# A helical minibinder against MPN domain-containing protein

An arginine near the start of a helix was the landmark of this site on MPN domain-containing protein. It offered a positive charge, a long aliphatic stem and a backbone open to hydrogen bonding, all beside a patch of leucines and isoleucines.

Target sequence: MNFDKTNYIYEIKDVKQYYRKTRDERIKVKSPDNVADFCKKLIGNSVREKFLLVGLNTKNEITFVYTVFIGTINMSPIHPREVFQVAILNSCASIILAHCHPSDDPTPSSEDREATKRFEECGELLGIPVLDHIIVTESSYFSFRENNLF

Starting binder, 74 residues: MSKEELLREIINEIFSSDDPEEKVKEIYKKYKDELDAEMVKKILRVIELDLGGVDDGGVLSFIRSIYEIVKKKE

The predicted pose of the binder on its target:
């Protein structure tokens, strides 16, 4: 809607998500490696921190990605609502969380660990399990599941 | 509708609301015959995790009151 072409106030009744089809076919998740490779293509080179929600169907195939947050110098904590609103609206069977560290050090911070625990508990309560949290850099990745932090 | 589907619907309604306390009042009236203590406890915990335990506007206190009412019926 171009509101500048009208002199009326509009009430927005419904907000629909916008989808862009990518060139990527659905990817079967088999290991942290193949998810990390996908996420590196999307955010591994970013100069800003980005946080992705990766949605999976009942066959553990990646069906969508959503950029939940694009950070600046002062990162705000990401609330469960910012992840699970989208997961619920898109009827995900499960999710994977991913974000990048522009420093090229994929080691999780204490804030990353605390946020991951909140997301994991919310997912369990909602029946939309968080399967992993993957931190990517240009050169490497860290999987919470591989490192027994789940 | 399963209990899990209802829980997700309720959470989405709360997350989408500009006035969560008023939305929770609506939800109680709309779903009171379907709400059980376990579901209200899950709702409470999800909202606690989302707010970081901060009860701005009293929404957590109100959900806790609903929990006590529903638990008493059981």
């Amino acid at each position: 809607m171009n509101f500048d072409k009208t002199n009326y106030i509009y009430e927005i009744k419904d907000v629909k998500q916008y989808y862009r089809k990518t060139r990527d076919e659905r990817i079967k998740v088999k290991s942290p490696d193949n998810v990390a490779d996908f996420c590196k293509k999307l955010i591994g080179n970013s100069v800003r921190e980005k946080f992705l929600l990766v949605g999976l169907n009942t066959k553990n195939e990646i069906t969508f990605v959503y950029t939940v947050f694009i950070g600046t110098i002062n990162m705000s904590p990401i609330h469960p609502r910012e992840v699970f609103q989208v997961a619920i609206l898109n009827s995900c069977a499960s999710i994977i969380l991913a974000h990048c560290h522009p420093s090229d050090d994929p080691t999780p911070s204490s804030e990353d660990r605390e946020a991951t625990k909140r997301f994991e508990e919310c997912g369990e309560l909602l029946g939309i399990p968080v399967l992993d949290h993957i931190i990517v850099t240009e050169s490497s990745y860290f999987s919470f599941r591989e490192n027994n932090l789940f | 509708m399963s209990k899990e589907e209802l829980l997700r619907e309720i959470i989405n309604e709360i997350f989408s609301s500009d006035d969560p306390e008023e939305k929770v009042k609506e939800i109680y009236k709309k779903y009171k015959d379907e709400l059980d203590a376990e579901m209200v406890k899950k709702i409470l915990r999800v909202i606690e995790l989302d707010l970081g335990g901060v009860d701005d506007g009293g929404v957590l206190s109100f959900i806790r009151s609903i929990y006590e009412i529903v638990k008493k019926k059981e």

All structures and binding outcomes here were predicted by computer, not measured.

In the starting model, that arginine, target R81, met F15 from the binder's first helix and D50 from its third. The first helix also covered target I88, the third lay along target R118, E121, C122 and L125, and both reached target L126. Each mutant was made from and compared with the template, meaning the best design so far, initially the starting binder.

## Around target R81

The first mutant, L51W, sent computed binding sharply down. Binder L51, on the third helix, had only grazed target R81, yet with tryptophan there was no reliable model of the complex. So faint a contact did not explain the loss, though the large ring may have been hard to accommodate.

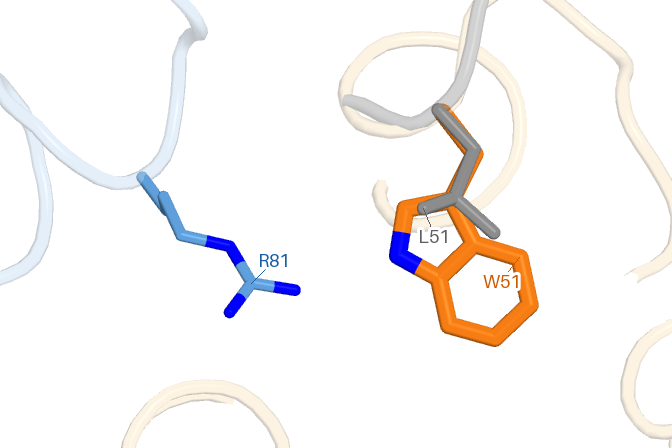
L51W beside target R81, with the old side chain in gray, the new one in orange and the target residue in blue. Only one of the repeated predictions is pictured each time, with dashes for its possible hydrogen bonds; some don't hold up in repeat predictions, and the text doesn't count them.

With F15Y, predicted affinity fell steeply. Binder F15 had rested against target R81 and Q85, whose long side chains can cushion an aromatic ring. Tyrosine adds only a hydroxyl, but the binder's placement became uncertain, perhaps because that group lacked room or a hydrogen-bond partner.

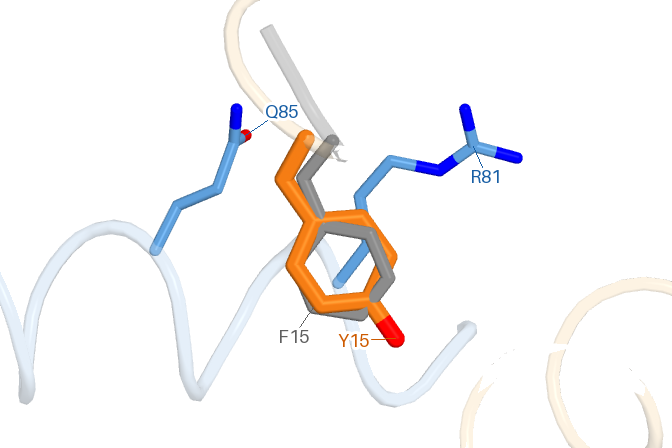
F15Y laid onto the template's pose, with target R81 and Q85.

## The hydrophobic patch and its charged rim

The triple swap L7V/N12M/L49W drove computed binding far down. In the template, binder L7 touched target L126, binder N12 touched target I88, and binder L49 sat among target R118, E121 and C122. Tryptophan might have crowded that last spot, but no swap could be blamed individually.

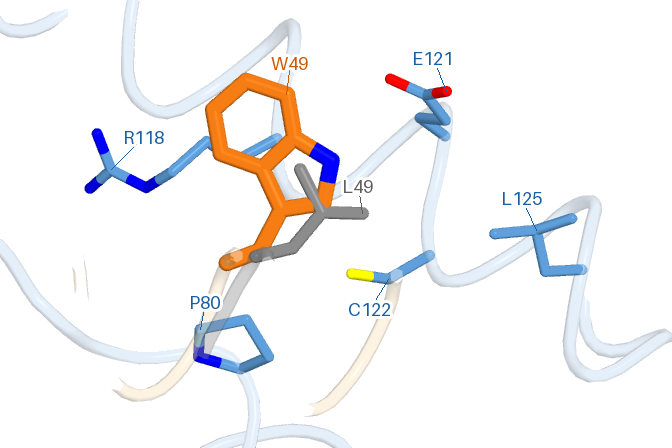
L49W among target P80, R118, E121, C122 and L125.

Predicted affinity fell a long way for R45L. Binder R45 had done two jobs, lying against target E121 and L125 while forming a salt bridge with E121. Leucine could offer a greasy surface but no charge, which suggested that the ion pair mattered.

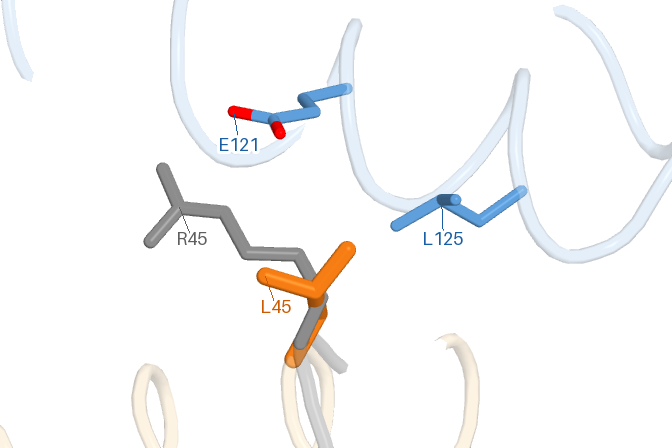
R45L superimposed on the template's pose, beside target E121 and L125.

R8S, on the first helix, brought computed binding down heavily. Binder R8 had stretched across target I88 and I128 and hydrogen-bonded to the backbone of target L126. Serine was probably too short for either role, and this mutant added nothing in compensation.

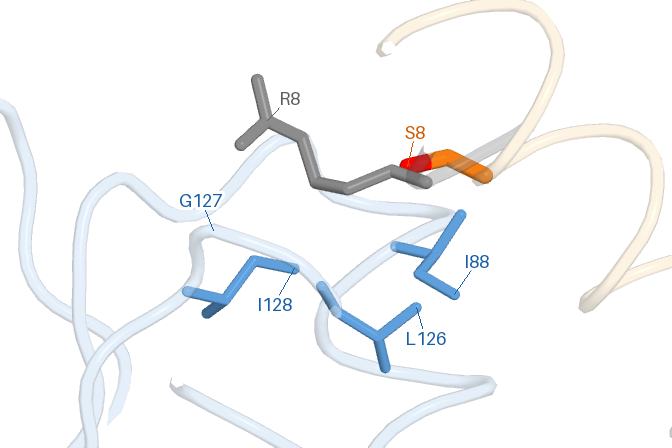
R8S with target I88, L126, G127 and I128.

## Where the binder's helices flanked R81

R45K/L49N/D50Y produced a large fall in predicted affinity. Binder D50 had nestled against target P80 and R81, with a salt bridge to R81, a hydrogen bond to its backbone, and another from its own backbone to target H79. Tyrosine removed the charge from this network, asparagine made position 49 polar, and lysine shortened the reach of position 45. Any of these could have contributed.

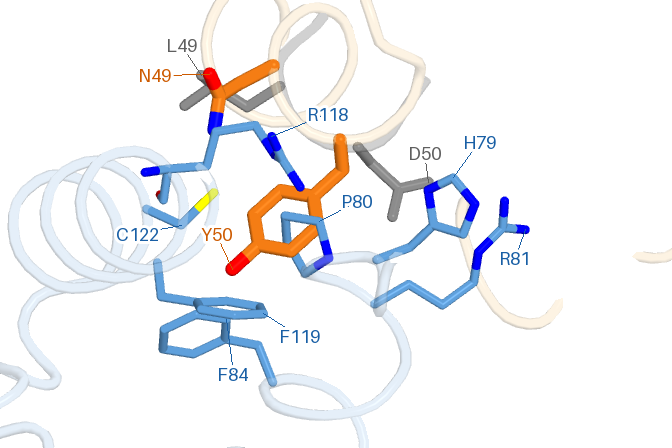
D50Y and L49N on the template's pose, with target residues including H79, P80, R81, R118 and C122.

Computed binding went far down with F15D/K42L/D50V. The mutant gave up both the ring and the aspartate that had flanked target R81, and altered binder K42, which had leaned on target L125. A new negative charge at position 15 was evidently not enough to rescue the combination.

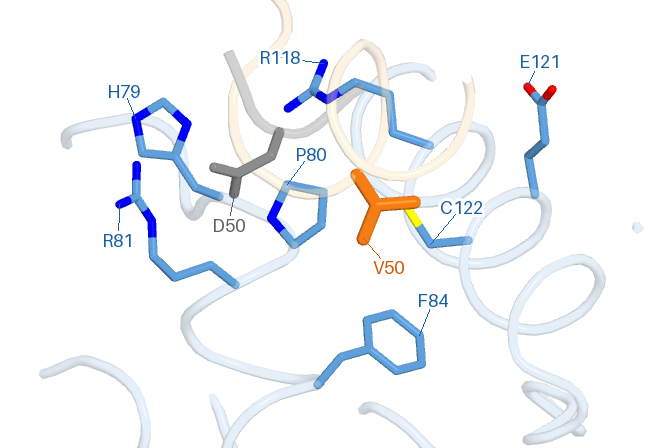
D50V placed on the template's pose, with target residues including H79, P80, R81 and F84.

The single swap F15L made predicted affinity fall sharply. Leucine kept position 15 hydrophobic, but no dependable bound arrangement emerged. The surface of target R81 and Q85 seemed to need the breadth or flatness of a phenyl ring.

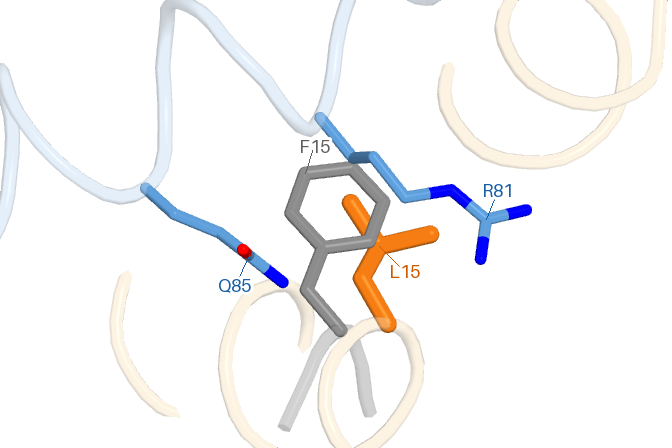
L in place of F at binder position 15 (F15L), next to target R81 and Q85.

For D50W, computed binding dropped by a wide margin. This mutant isolated position 50, replacing the small, charged partner of target R81 with a bulky neutral ring. Loss of the salt bridge and crowding near target P80 were both plausible causes.

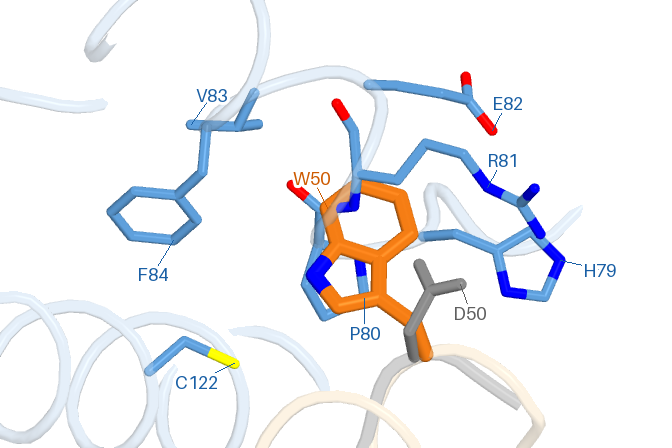
D50W overlaid on the template's pose, with target H79 through F84 and C122.

E4Q/L7V/D50Q lowered predicted affinity greatly. Binder E4 had only brushed target G127, while valine shortened the side chain facing target L126. Glutamine at position 50 could still hydrogen-bond but could not pair charges with target R81, a likely cost that was inseparable from the other swaps.

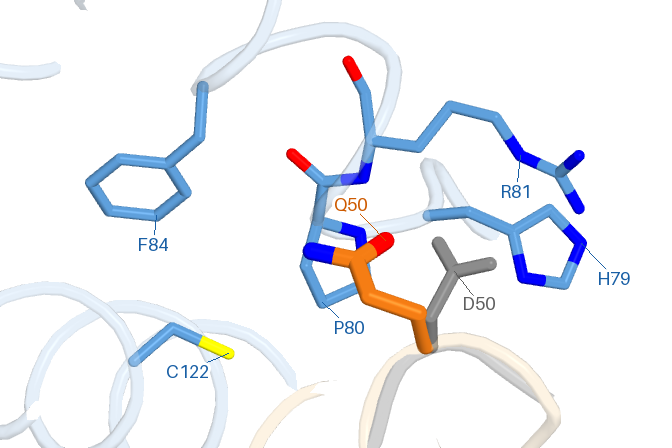
D50Q on the template's pose, near target H79, P80, R81, F84 and C122.

## The polar edges at target E121 and Q85

With R45I, computed binding went steeply down. Like leucine, isoleucine might have suited target L125, but it left target E121 without its salt-bridge partner. Its branching near the backbone also makes it less comfortable in a helix than arginine.

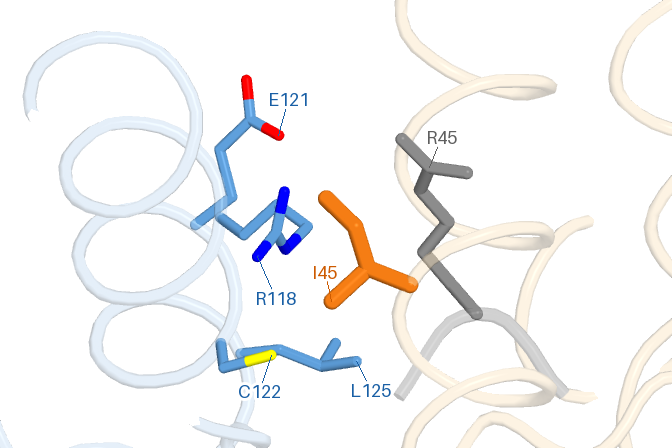
R45I with target R118, E121, C122 and L125.

Reversing the charge through R45E caused a large fall in predicted affinity. The swap put an acid where arginine had paired with target E121, presumably turning attraction into repulsion. All the single swaps at binder position 45 were consistent with a need for positive charge.

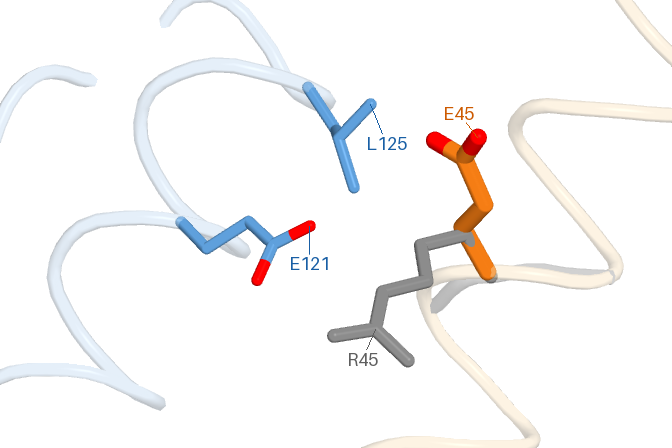
R45E laid over the template's pose, with target E121 and L125.

F15Q took computed binding far down. Glutamine could in principle hydrogen-bond with target R81 or Q85, but the mutant found no convincing place on the target. Taken with the tyrosine and leucine results, this pointed to a close fit around phenylalanine itself.

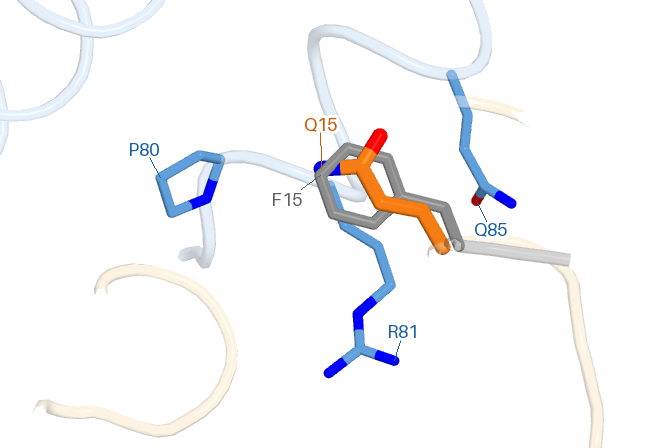
F15Q on the template's pose, beside target P80, R81 and Q85.

## Along target L125, L126 and G127

E4L/R8G/S16F left predicted affinity about level, and the swaps were not carried forward. Binder G8 retained only a glancing contact with target I88, losing the arginine's hold on target I128 and the L126 backbone. Meanwhile, binder L4 settled against target G127, binder F16 covered target Q85 and L89, and binder N12 gained a hydrogen bond to the Q85 backbone. Given the cost of R8S alone, these additions may have offset the missing arginine.

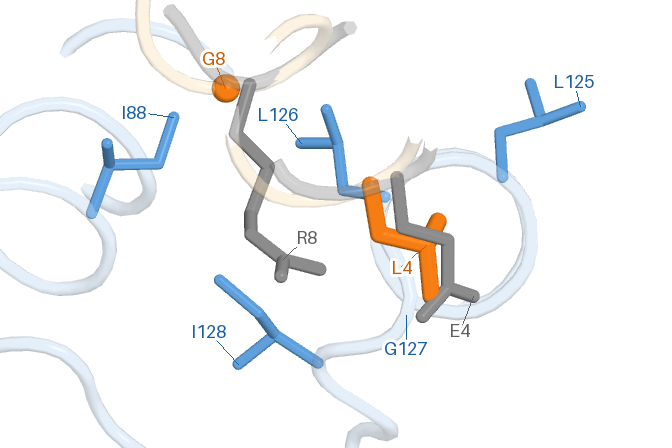
R8G and E4L with target I88, L125, L126, G127 and I128.

Computed binding went down drastically for V46Y/L49M/D50M. Binder V46 had fitted against target L125 and L126, where tyrosine may have been too large. The methionines also replaced the leucine beside target C122 and the charge facing target R81, so the cause remained unresolved.

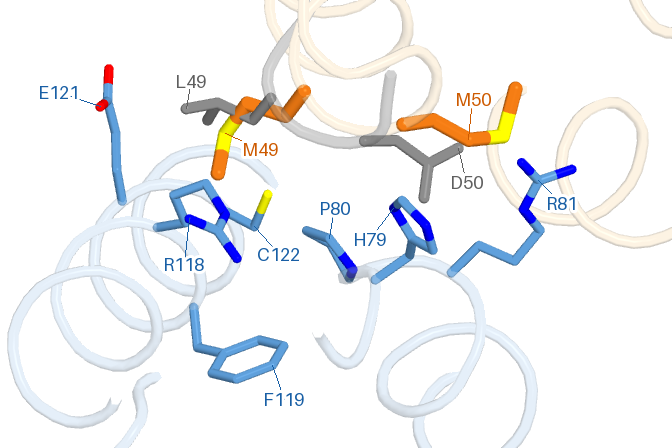
L49M and D50M on the template's pose, with target residues including P80, R81, R118, E121 and C122.

With S16A/E22K/V46I, predicted affinity rose, and this mutant became the template. Binder A16 skimmed target Q85 as serine had, position 22 on the second helix still made no lasting target contact, and binder I46 met the same target L125 and L126 as valine. The contacts therefore did not explain the gain. Isoleucine may have filled the space better, and alanine generally favors helices, but none of the three swaps was tested alone.

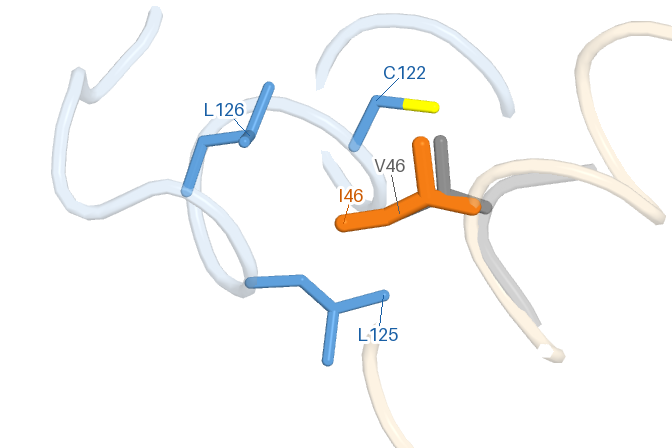
V46I beside target C122, L125 and L126.

## The first helix over target I88

R8I/F15D/L51Q sent computed binding far below that of the new template. There, binder R8 had touched target I88 and I128 and hydrogen-bonded to the backbones of target L126 and G127. An isoleucine side chain cannot make such bonds, and the other swaps put polar groups in place of hydrophobic ones near target R81. Earlier mutants made the loss of F15 a strong suspect, without proving it responsible.

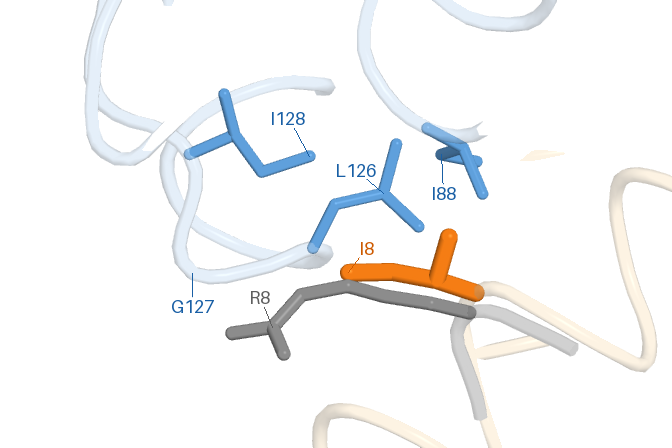
R8I superimposed on the template's pose, with target I88, L126, G127 and I128.

N12F made predicted affinity rise sharply and was carried into the template. Binder N12 had been lying against target I88 and L89, a polar amide on a greasy surface. Phenylalanine kept those partners and added target Q85. Nearby, binder I11 now reached target I88, and the backbone of binder F15 hydrogen-bonded to Q85. The ring probably buried the patch more fully and seated the helix more snugly.

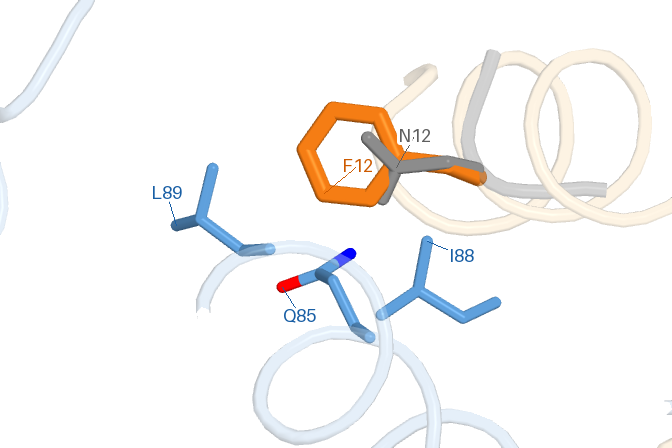
N12F with target Q85, I88 and L89.

When R8I was made alone, computed binding went down, so the template kept its arginine. Binder I8 still touched target I88 but lost target I128 and the hydrogen bond to the L126 backbone. Binder I11 also slipped off I88, while binder I46 gained target C122. A short hydrophobic side chain apparently replaced only part of what arginine had supplied.

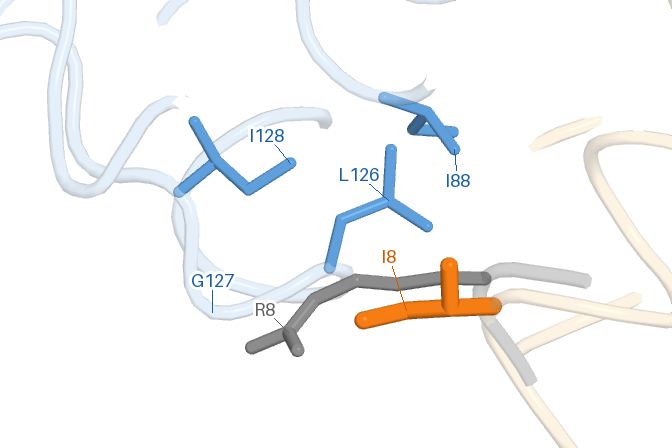
R8I next to target I88, L126, G127 and I128.

## What this target wants from a binder

The best design overall carried N12F/S16A/E22K/V46I, and its predicted affinity was far above that of the starting binder, with a confidently modelled interface.

Its sequence: MSKEELLREIIFEIFASDDPEKKVKEIYKKYKDELDAEMVKKILRIIELDLGGVDDGGVLSFIRSIYEIVKKKE

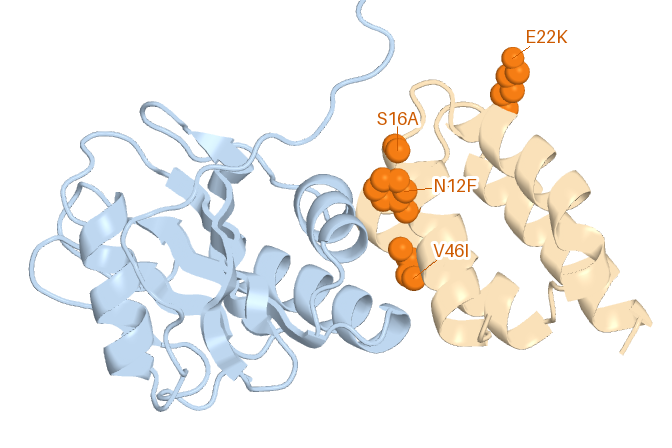
The whole final complex, with the target in pale blue, the binder in pale orange and the side chains that differ from the start as orange spheres.

The predictions favored two helices covering a hydrophobic center, with matched charges at its edges. On the binder's first helix, they favored phenylalanine at position 12 over target Q85, I88 and L89, and phenylalanine at 15 against target R81 and Q85, supported by I11. Arginine at 8 provided reach and a hydrogen bond to the target backbone, and its loss was tolerated only in a mutant that added contacts nearby.

On the third helix, the predictions favored arginine at 45 opposite target E121 and aspartate at 50 opposite target R81. Between them belonged medium-sized aliphatic side chains, I46 against target L125 and L126 and L49 beside target C122, although these positions were changed only in combinations. The computed results argued against removing either salt bridge, shortening R8 without compensation, placing tryptophan at 50 or 51, or replacing F15, even with so close a relative as tyrosine.